# A nanobody against a Nitrospira colicin D immunity domain protein

The target is a colicin D immunity protein domain-containing protein from Nitrospira sp., possibly just one domain of it: MNYRTQLMKRIEALLSGQCSVEEFRENYYYYFLEEVPDDALDDDELYFFGDIQEMLDQTADDLDEEHRKHGWMSNEEYIAWVRKDLEAFLMGKYDPSGKEK

The starting nanobody is: QVQLVESGGGLVQTGGSLRLSCAASGRTDDIGLMGWFRQAPGKEREFVSSIYRVVDLTFYANSVKGRFTISRDNAKNTVYLQMNSLKAEDTAVYYCAADDVASLETDEPSVYDYWGQGTQVTVSS

A model of the two together, with the target as the first chain:
Amino acid sequence: MNYRTQLMKRIEALLSGQCSVEEFRENYYYYFLEEVPDDALDDDELYFFGDIQEMLDQTADDLDEEHRKHGWMSNEEYIAWVRKDLEAFLMGKYDPSGKEK
Amino acid sequence: QVQLVESGGGLVQTGGSLRLSCAASGRTDDIGLMGWFRQAPGKEREFVSSIYRVVDLTFYANSVKGRFTISRDNAKNTVYLQMNSLKAEDTAVYYCAADDVASLETDEPSVYDYWGQGTQVTVSS
């Protein structure tokens, strides 16, 4: 089962500049909602990948003041937000000490 | 696919320093994770350090924390391992490894799809 890997590859392509936010919306948003079974991911993964999908609904290039007041992001701000969210996710999951502590 | 070439190994006295390099070539835009492993004679290959490409996170085995530093130069597709305060127990063949995604178990050799041929580090007293 490779759903986690496929979601991660799409996020990495966005963060590395290999795809635009618009391409990411087409390739990630619908993949997560329509192709990934709910039982393929654990709860932490569902929250992480789901947050990334949900924030796309509040992301646009041409924001006005009303969008800004309601927490909308530009595409550039979205990419920075995703990078920080991925860092937090990886920090929360990784224990390099071999489970000693 | 991807080729990894290590360099910088050699013989050094206890307390000395070495800097290892790992240059990646081929389809390097798919690499999301790079790491260093080492294997001493008669022992299993063990994790040393890892670094993600798209986020600013690094990890270290407890035995090298504070002495070794991993870094990257994405423009050159190269990862470095600065090894300071070397000890006899650091003697091993050091392997560079890479994987095409930001995996969660960066200390597991089975996560990495690509491996270099290794460079010998020998620490003598």
């Amino acid at each position: 089962m490779n759903y986690r890997t496929q979601l991660m590859k799409r996020i990495e392509a966005l963060l590395s500049g290999q795809c635009s936010v618009e391409e990411f919306r087409e390739n990630y948003y619908y993949y997560f909602l329509e192709e990934v079974p709910d039982d393929a991911l654990d709860d932490d993964e569902l929250y992480f990948f789901g947050d990334i999908q949900e924030m796309l609904d509040q992301t646009a290039d041409d924001l006005d003041e009303e969008h800004r007041k309601h927490g909308w992001m530009s595409n550039e701000e979205y990419i920075a937000w995703v990078r920080k969210d991925l860092e937090a996710f990886l920090m929360g999951k990784y224990d390099p000490s071999g489970k000693e502590k | 696919q991807v080729q990894l070439v290590e360099s910088g190994g050699g013989l050094v006295q206890t307390g000395g320093s070495l800097r290892l390099s790992c240059a990646a070539s081929g389809r390097t835009d798919d690499i999301g994770l790079m790491g260093w492993f080492r294997q001493a004679p008669g022992k299993e290959r063990e994790f040393v350090s890892s670094i993600y490409r798209v986020v600013d996170l690094t990890f270290y085995a407890n035995s090298v924390k504070g002495r070794f530093t991993i870094s990257r130069d994405n423009a050159k597709n190269t990862v470095y391992l600065q090894m300071n305060s070397l000890k006899a127990e650091d003697t091993a063949v050091y392997y560079c490894a890479a994987d095409d995604v930001a995996s969660l178990e960066t200390d597991e050799p089975s996560v990495y799809d690509y491996w270099g041929q290794g460079t010998q580090v020998t620490v003598s007293s």

Numbering runs sequentially along each chain and follows no antibody scheme. All structures and effects here are computed, and none has been confirmed by experiment.

The site is mostly helical and joins two stretches of the target. Near the N-terminus, nanobody V101 and A102 in CDR3 cover target T5, M8 and K9, and the A102 backbone hydrogen-bonds to target E12. Near the C-terminus, nanobody Y52, V55 and L57 in CDR2 cover target L86, E87, L90 and M91, while nanobody L104 lies against target R4, F89 and L90. Each design is built on the current lead, the best so far, and compared with it.

## The surface around target E12 and L90

Y52W/A102T/T106V is predicted to diminish binding relative to the start. The tryptophan extends beyond target L90 to M8 and L86 and hydrogen-bonds to E12, and nanobody V106 gains a backbone hydrogen bond with target L90. But the pose shifts, and the backbone bonds from nanobody positions 29, 54 and 102 to target Q18, R83 and E12 are lost. The new contacts apparently fail to repay that loss.

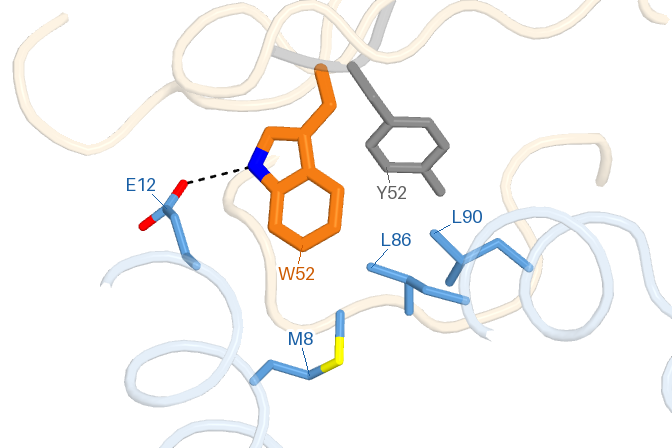
Y52W beside target M8, E12, L86 and L90, with the old side chain gray, the new one orange and target residues blue. These views use one predicted model apiece and draw its polar contacts as dashes; the description keeps to bonds found in a majority of the models.

G32S/M34T/T106S is predicted to boost binding and becomes the current lead. Nanobody G32 only grazes target E12, whereas serine offers a hydroxyl and hydrogen-bonds to it. Neither T34 nor S106 touches the target steadily, and nanobody D29 and V101 lose contact with target Q18 and K9, respectively. The serine bond is the likeliest source of the gain, although the three swaps are not separated.

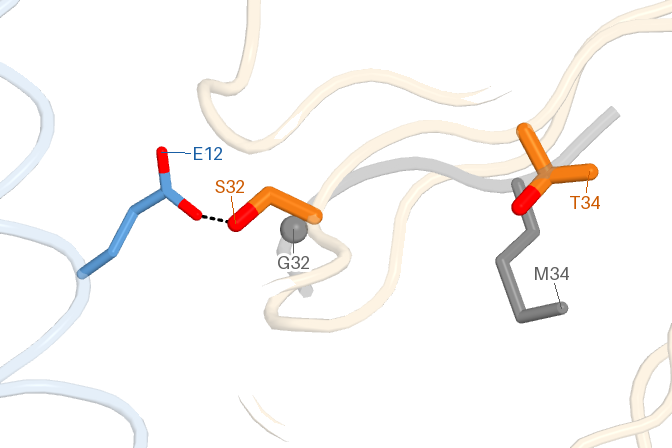
G32S and M34T, shown with target E12.

With F59S/A102Y/S103Y, predicted binding diminishes. Nanobody F59 rests on target M91 in the current lead, a contact the short serine gives up. Y102 still meets target M8 and bonds to E12, while Y103 finds no steady partner. Nearby, target K9 gains hydrogen bonds but loses its salt bridge to nanobody D100, suggesting that the added bulk unsettles CDR3.

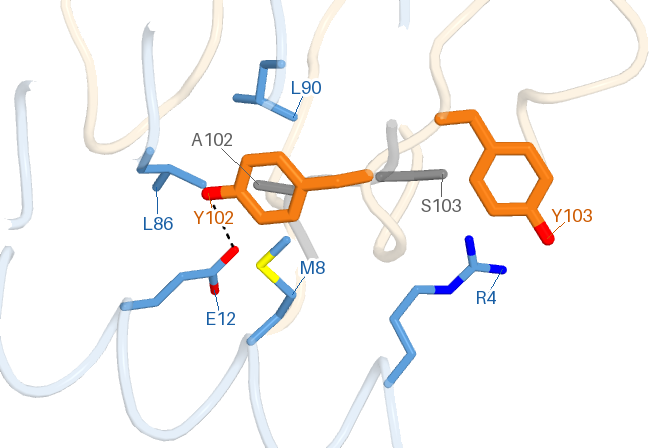
A102Y and S103Y with target R4, M8, E12, L86 and L90.

Y52K/D56Y/F59Y is predicted to diminish binding sharply. The nanobody cannot be placed reliably, so there are no new contacts to read. Replacing the ring that lies on target L90 with a charged lysine is one plausible cause.

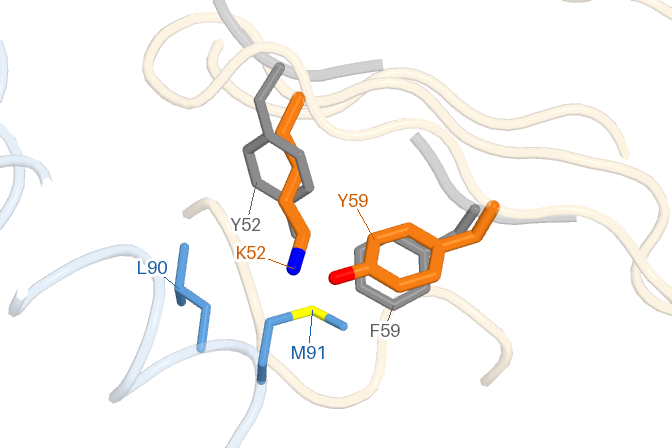
F59Y and Y52K near target L90 and M91.

For V54K/F59Y/V101H, the prediction is greatly diminished binding. The nanobody docks differently: position 54 leaves target E12, L15 and R83 for M91 and G92, while position 59 moves from target M91 to E12. H101 abandons the valine's place on target T5 and M8. The two compact valines may suit the original seating in a way that larger, polar residues do not.

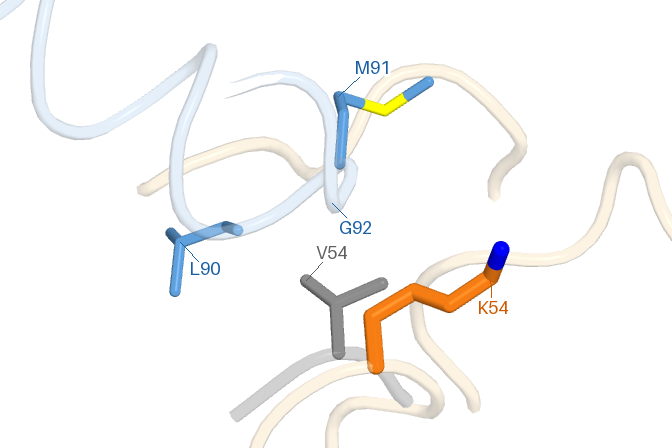
V54K with target L90, M91 and G92, the old nanobody laid onto the new pose.

## CDR3 beside target F89

Y52K/S103D/L104E is expected to diminish binding severely, and no dependable pose emerges. In the current lead, nanobody Y52 and L104 both cover target L90, and L104 also covers F89. Putting charges at both positions probably spoils that packing, and the new carboxylates may be repelled by nearby target acids.

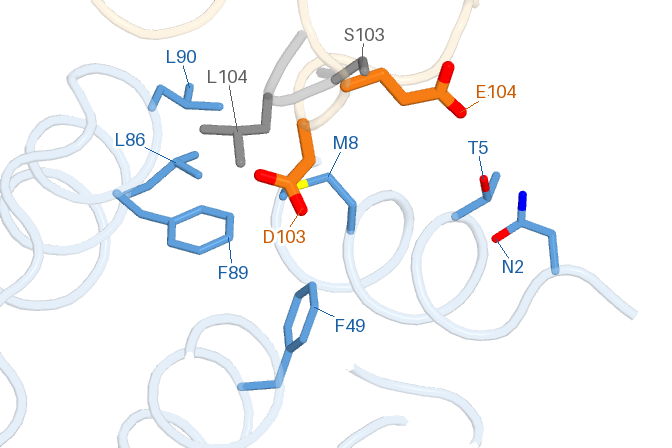
L104E and S103D laid onto the earlier design's pose, with target residues including M8, F49, F89 and L90.

L104R alone is predicted to boost binding and is carried forward. Arginine keeps the leucine's contacts with target F89 and L90 and adds salt bridges to target D42 and E45. It seems to fit a place where hydrophobic surface borders an acidic patch, because its methylenes can lie along the first while its charged tip reaches the second.

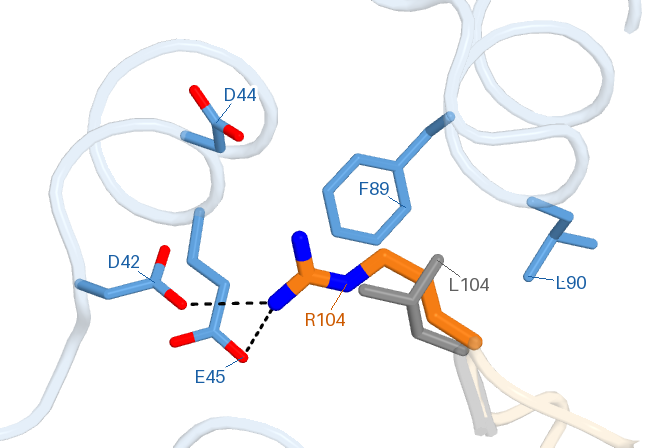
L104R among target D42, D44, E45, F89 and L90.

## CDR2 and the margins of the interface

D56N/L57H/S103T diminishes predicted binding. Nanobody L57 spans target E87, L90 and M91, but histidine retains only M91. Positions 56 and 103 remain marginal contacts, so the loss of the leucine's broad nonpolar fit is the simplest explanation.

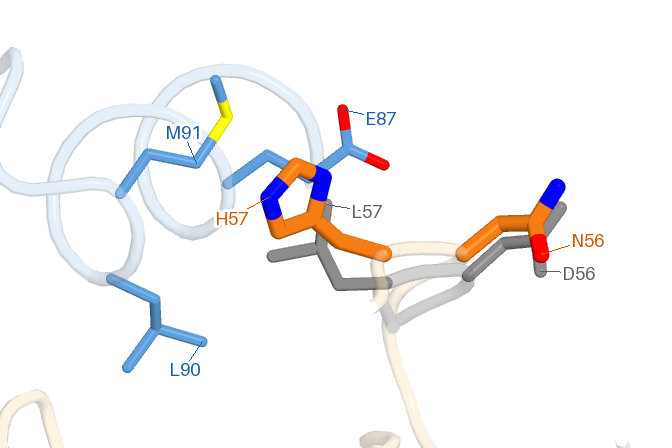
L57H and D56N alongside target E87, L90 and M91.

R53K leaves predicted binding essentially unchanged, and the current lead stays. Neither side chain has a steady partner on the target, and the positive charge is conserved.

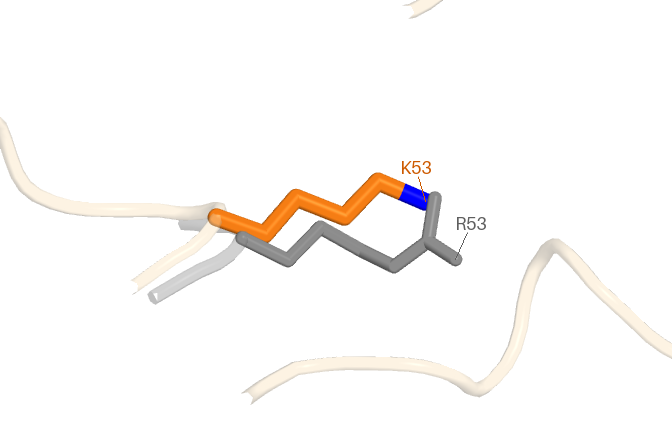
R53K, with no target residue close enough to draw.

Y52H/L57R/A102L is predicted to diminish binding greatly. H52 still touches target L90, and L102 keeps target M8 and the backbone bond to E12. However, nanobody positions 57 and 102, which both reach target L90 in the current lead, let go of it, though F59 moves in. Poorer packing around that leucine may contribute, but the contact changes are modest for so large a drop.

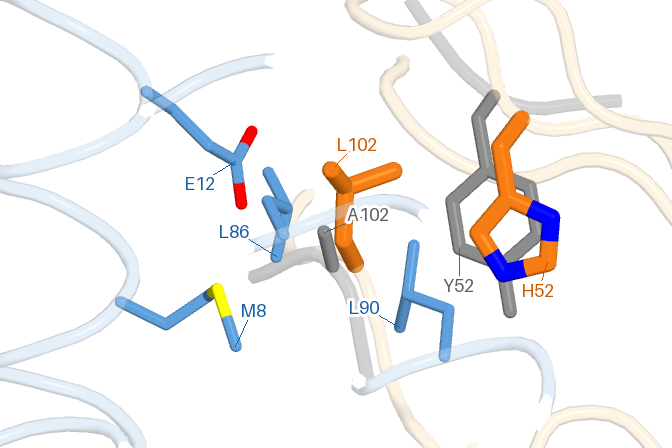
A102L and Y52H with target M8, E12, L86 and L90.

R53K/D99E/E105D boosts predicted binding, and all three swaps enter the current lead. None of these residues contacts the target steadily before or after, so direct contacts do not explain the gain. Since R53K alone is neutral, the altered lengths of the two CDR3 acids may matter, perhaps through the shape of the loop.

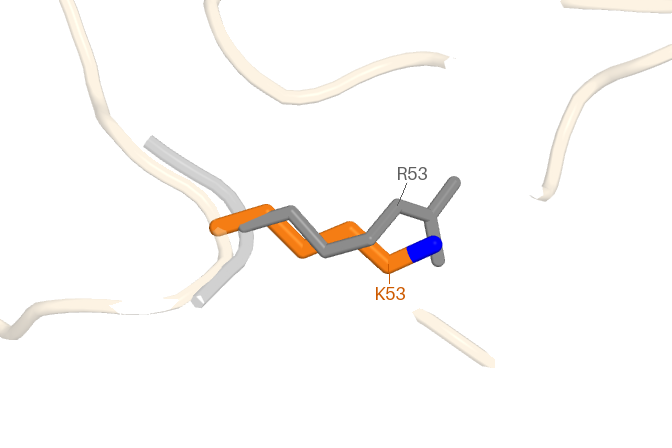
R53K in this design, with no target residue near enough to show.

## The acidic patch

R104F is predicted to diminish binding steeply. In the current lead, the arginine forms salt bridges with target D42, D44 and E45. Phenylalanine keeps target F89 and L90 and even adds M8 and K93, but it cannot pair with the acids. As a single swap, this is good evidence that charge pairing is worth more here than extra hydrophobic contact.

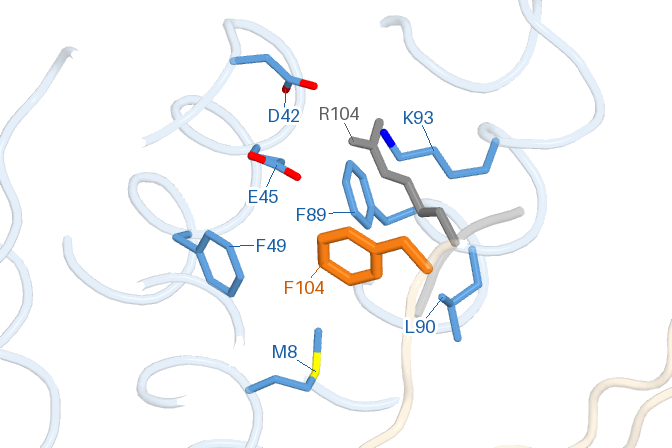
R104F with target residues including M8, D42, E45, F89, L90 and K93.

Under V55I/F59Y/R104H, predicted binding is again much diminished. I55 adds a contact with target L90, and Y59 hydrogen-bonds to the backbone of target L90 and M91. H104 stays on target F89 and L90, but histidine is shorter than arginine and mostly neutral, and the salt bridges vanish. Their loss probably dominates, as it seems to with phenylalanine.

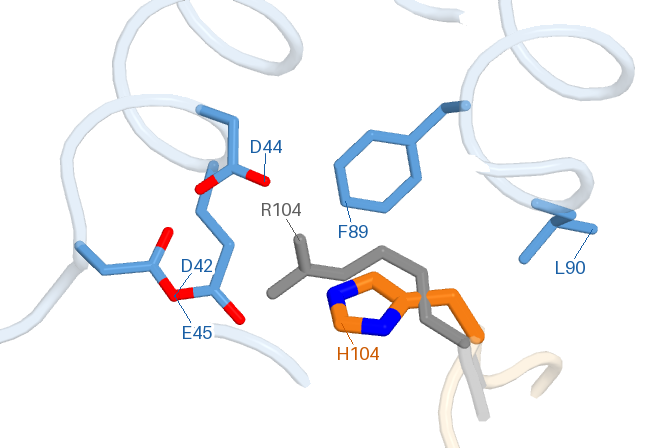
R104H facing target D42, D44, E45, F89 and L90.

## The loops across the helical face

L57I/V101I/S103L is predicted to diminish binding heavily. The pose shifts, I57 loses target L90, I101 loses target K9, and L103 hardly engages the target. The two isoleucine swaps preserve hydrophobicity, so the result hints that branching and size also matter on this surface.

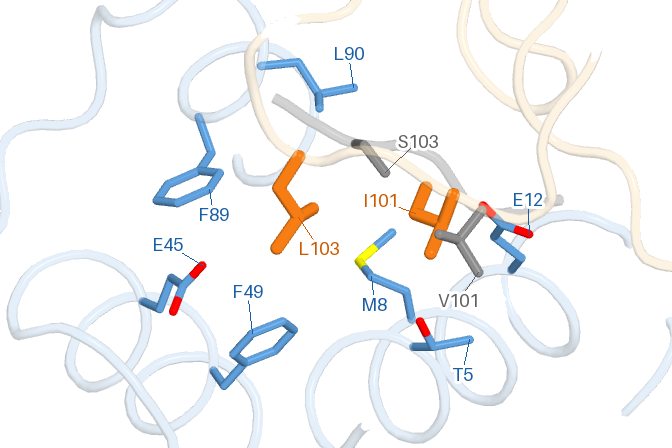
V101I and S103L with target residues including T5, M8, E12 and L90.

S32A/V101N/S103R diminishes modelled binding. Alanine lacks the hydroxyl of S32, and the hydrogen bond to target E12 goes. N101 stays on target T5 and M8 and bonds to the T5 backbone but gives up K9, while R103 only skims target L90. The new polar contact apparently does not make up the difference.

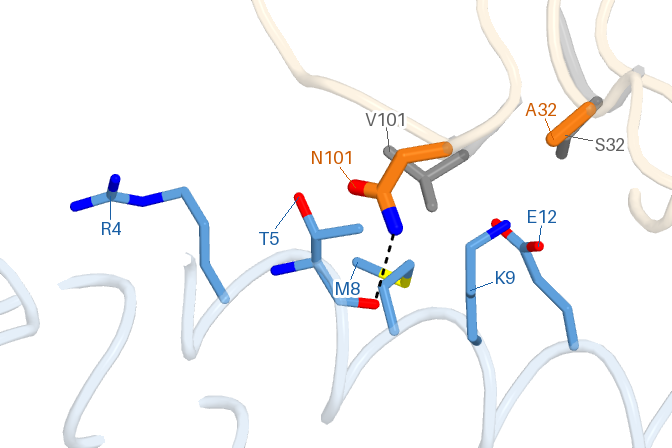
V101N and S32A beside target R4, T5, M8, K9 and E12.

S32A/L57F/A102I is likewise predicted to diminish binding. The serine's bond to target E12 disappears again, and F57 loses target E87. I102 keeps its backbone bond but trades target L90 for contacts with L86 and E12, and nanobody D105 gains a salt bridge to target K93. Both designs with S32A fall behind, which supports a role for the hydroxyl without isolating it.

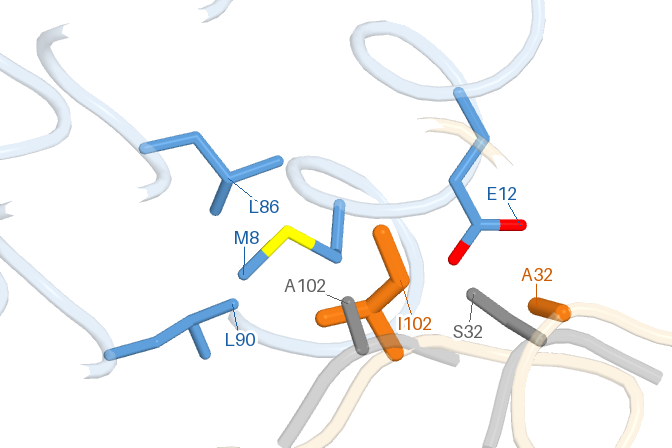
A102I and S32A with target M8, E12, L86 and L90.

With Y52L/F59T/S103I, binding is expected to diminish greatly. L52 scarcely reaches target L90, T59 leaves target M91, and nanobody V55 slips off target E87. I103 remains peripheral. The smaller side chains seem unable to cover the surface that the two aromatic rings do.

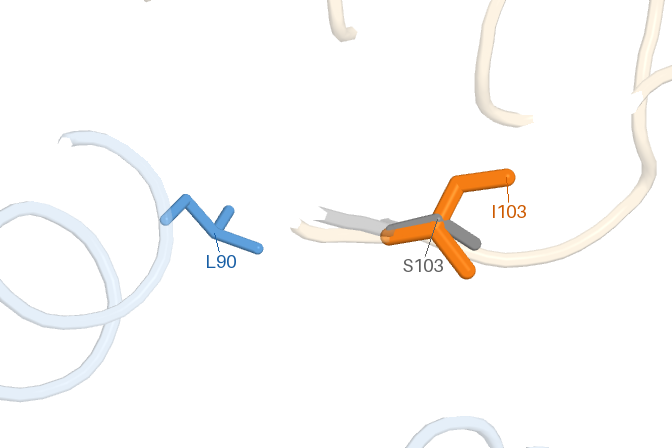
S103I next to target L90.

S32N/V54T/V55D is predicted to diminish binding drastically, and the complex has no trustworthy pose. In the current lead, nanobody S32 and V54 meet target E12, and V55 sits against target L86 and E87. An aspartate at 55 would face a leucine and a like charge, a plausible mismatch, though the other swaps may share the blame.

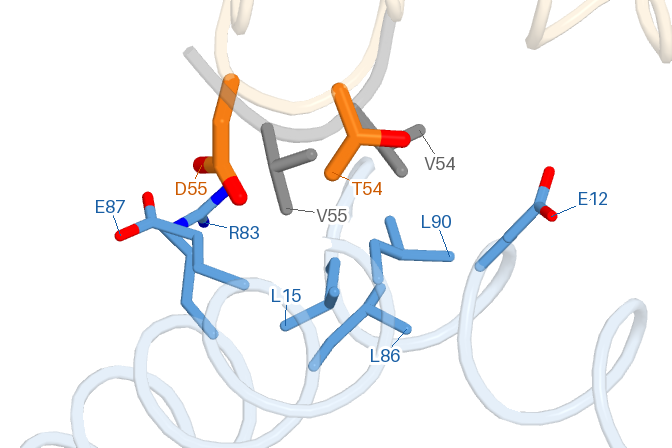
V55D and V54T laid onto the earlier design's pose, with target E12, L15, R83, L86, E87 and L90.

E99D/S103P/E108S strongly diminishes predicted binding. Positions 99 and 108 have no steady target contact either way, and 103 still only brushes target L90, but nanobody A102 loses its hold on that leucine. The contacts explain little. Proline may constrain the backbone between A102 and R104, and reversing D99E may undo some of the earlier gain.

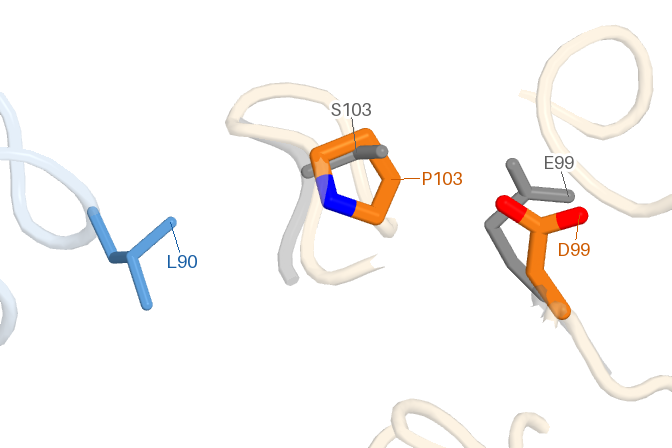
S103P and E99D, shown with target L90.

## The assembled interface

The best design overall carries G32S/M34T/R53K/D99E/L104R/E105D/T106S and is predicted to bind far better than the start, with a confidently modelled interface.

Its sequence is: QVQLVESGGGLVQTGGSLRLSCAASGRTDDISLTGWFRQAPGKEREFVSSIYKVVDLTFYANSVKGRFTISRDNAKNTVYLQMNSLKAEDTAVYYCAAEDVASRDSDEPSVYDYWGQGTQVTVSS

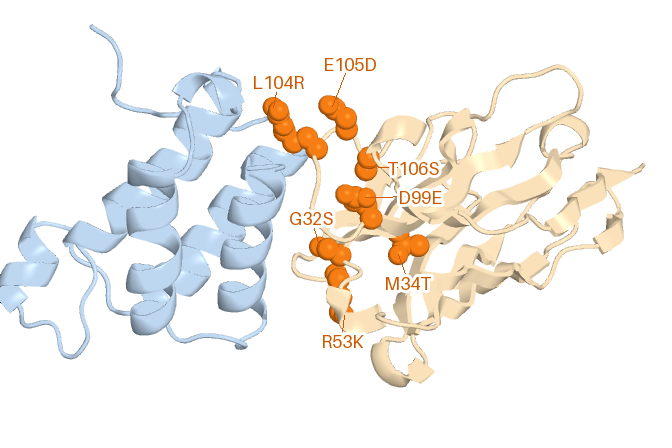
The whole final complex, with the target pale blue, the nanobody pale orange and side chains that differ from the start as orange spheres.

The predictions favor a binder that covers the hydrophobic surface around target M8, L86, F89, L90 and M91 while satisfying the charges at its border. The clearest preference is for arginine at nanobody position 104, lying across target F89 and L90 and pairing with D42, D44 and E45. Target E12 is served by the small hydroxyl side chain of nanobody S32 and the backbone of A102. Target K9 pairs with nanobody D100, and target R83 bonds to the V54 backbone.

Between these polar anchors, the favored nanobody keeps aromatic rings at 52 and 59, valines at 54, 55 and 101, leucine at 57 and alanine at 102. These preferences are less certain, because they come from swaps made in groups. The predictions argue against removing the positive charge at 104, enlarging 102, or putting charges into the hydrophobic contacts of CDR2, and no design with a swap at 103 comes out ahead. Extra contacts count for little when an anchor is lost, and CDR3 residues away from the target also deserve care, since even conservative swaps there can move predicted binding.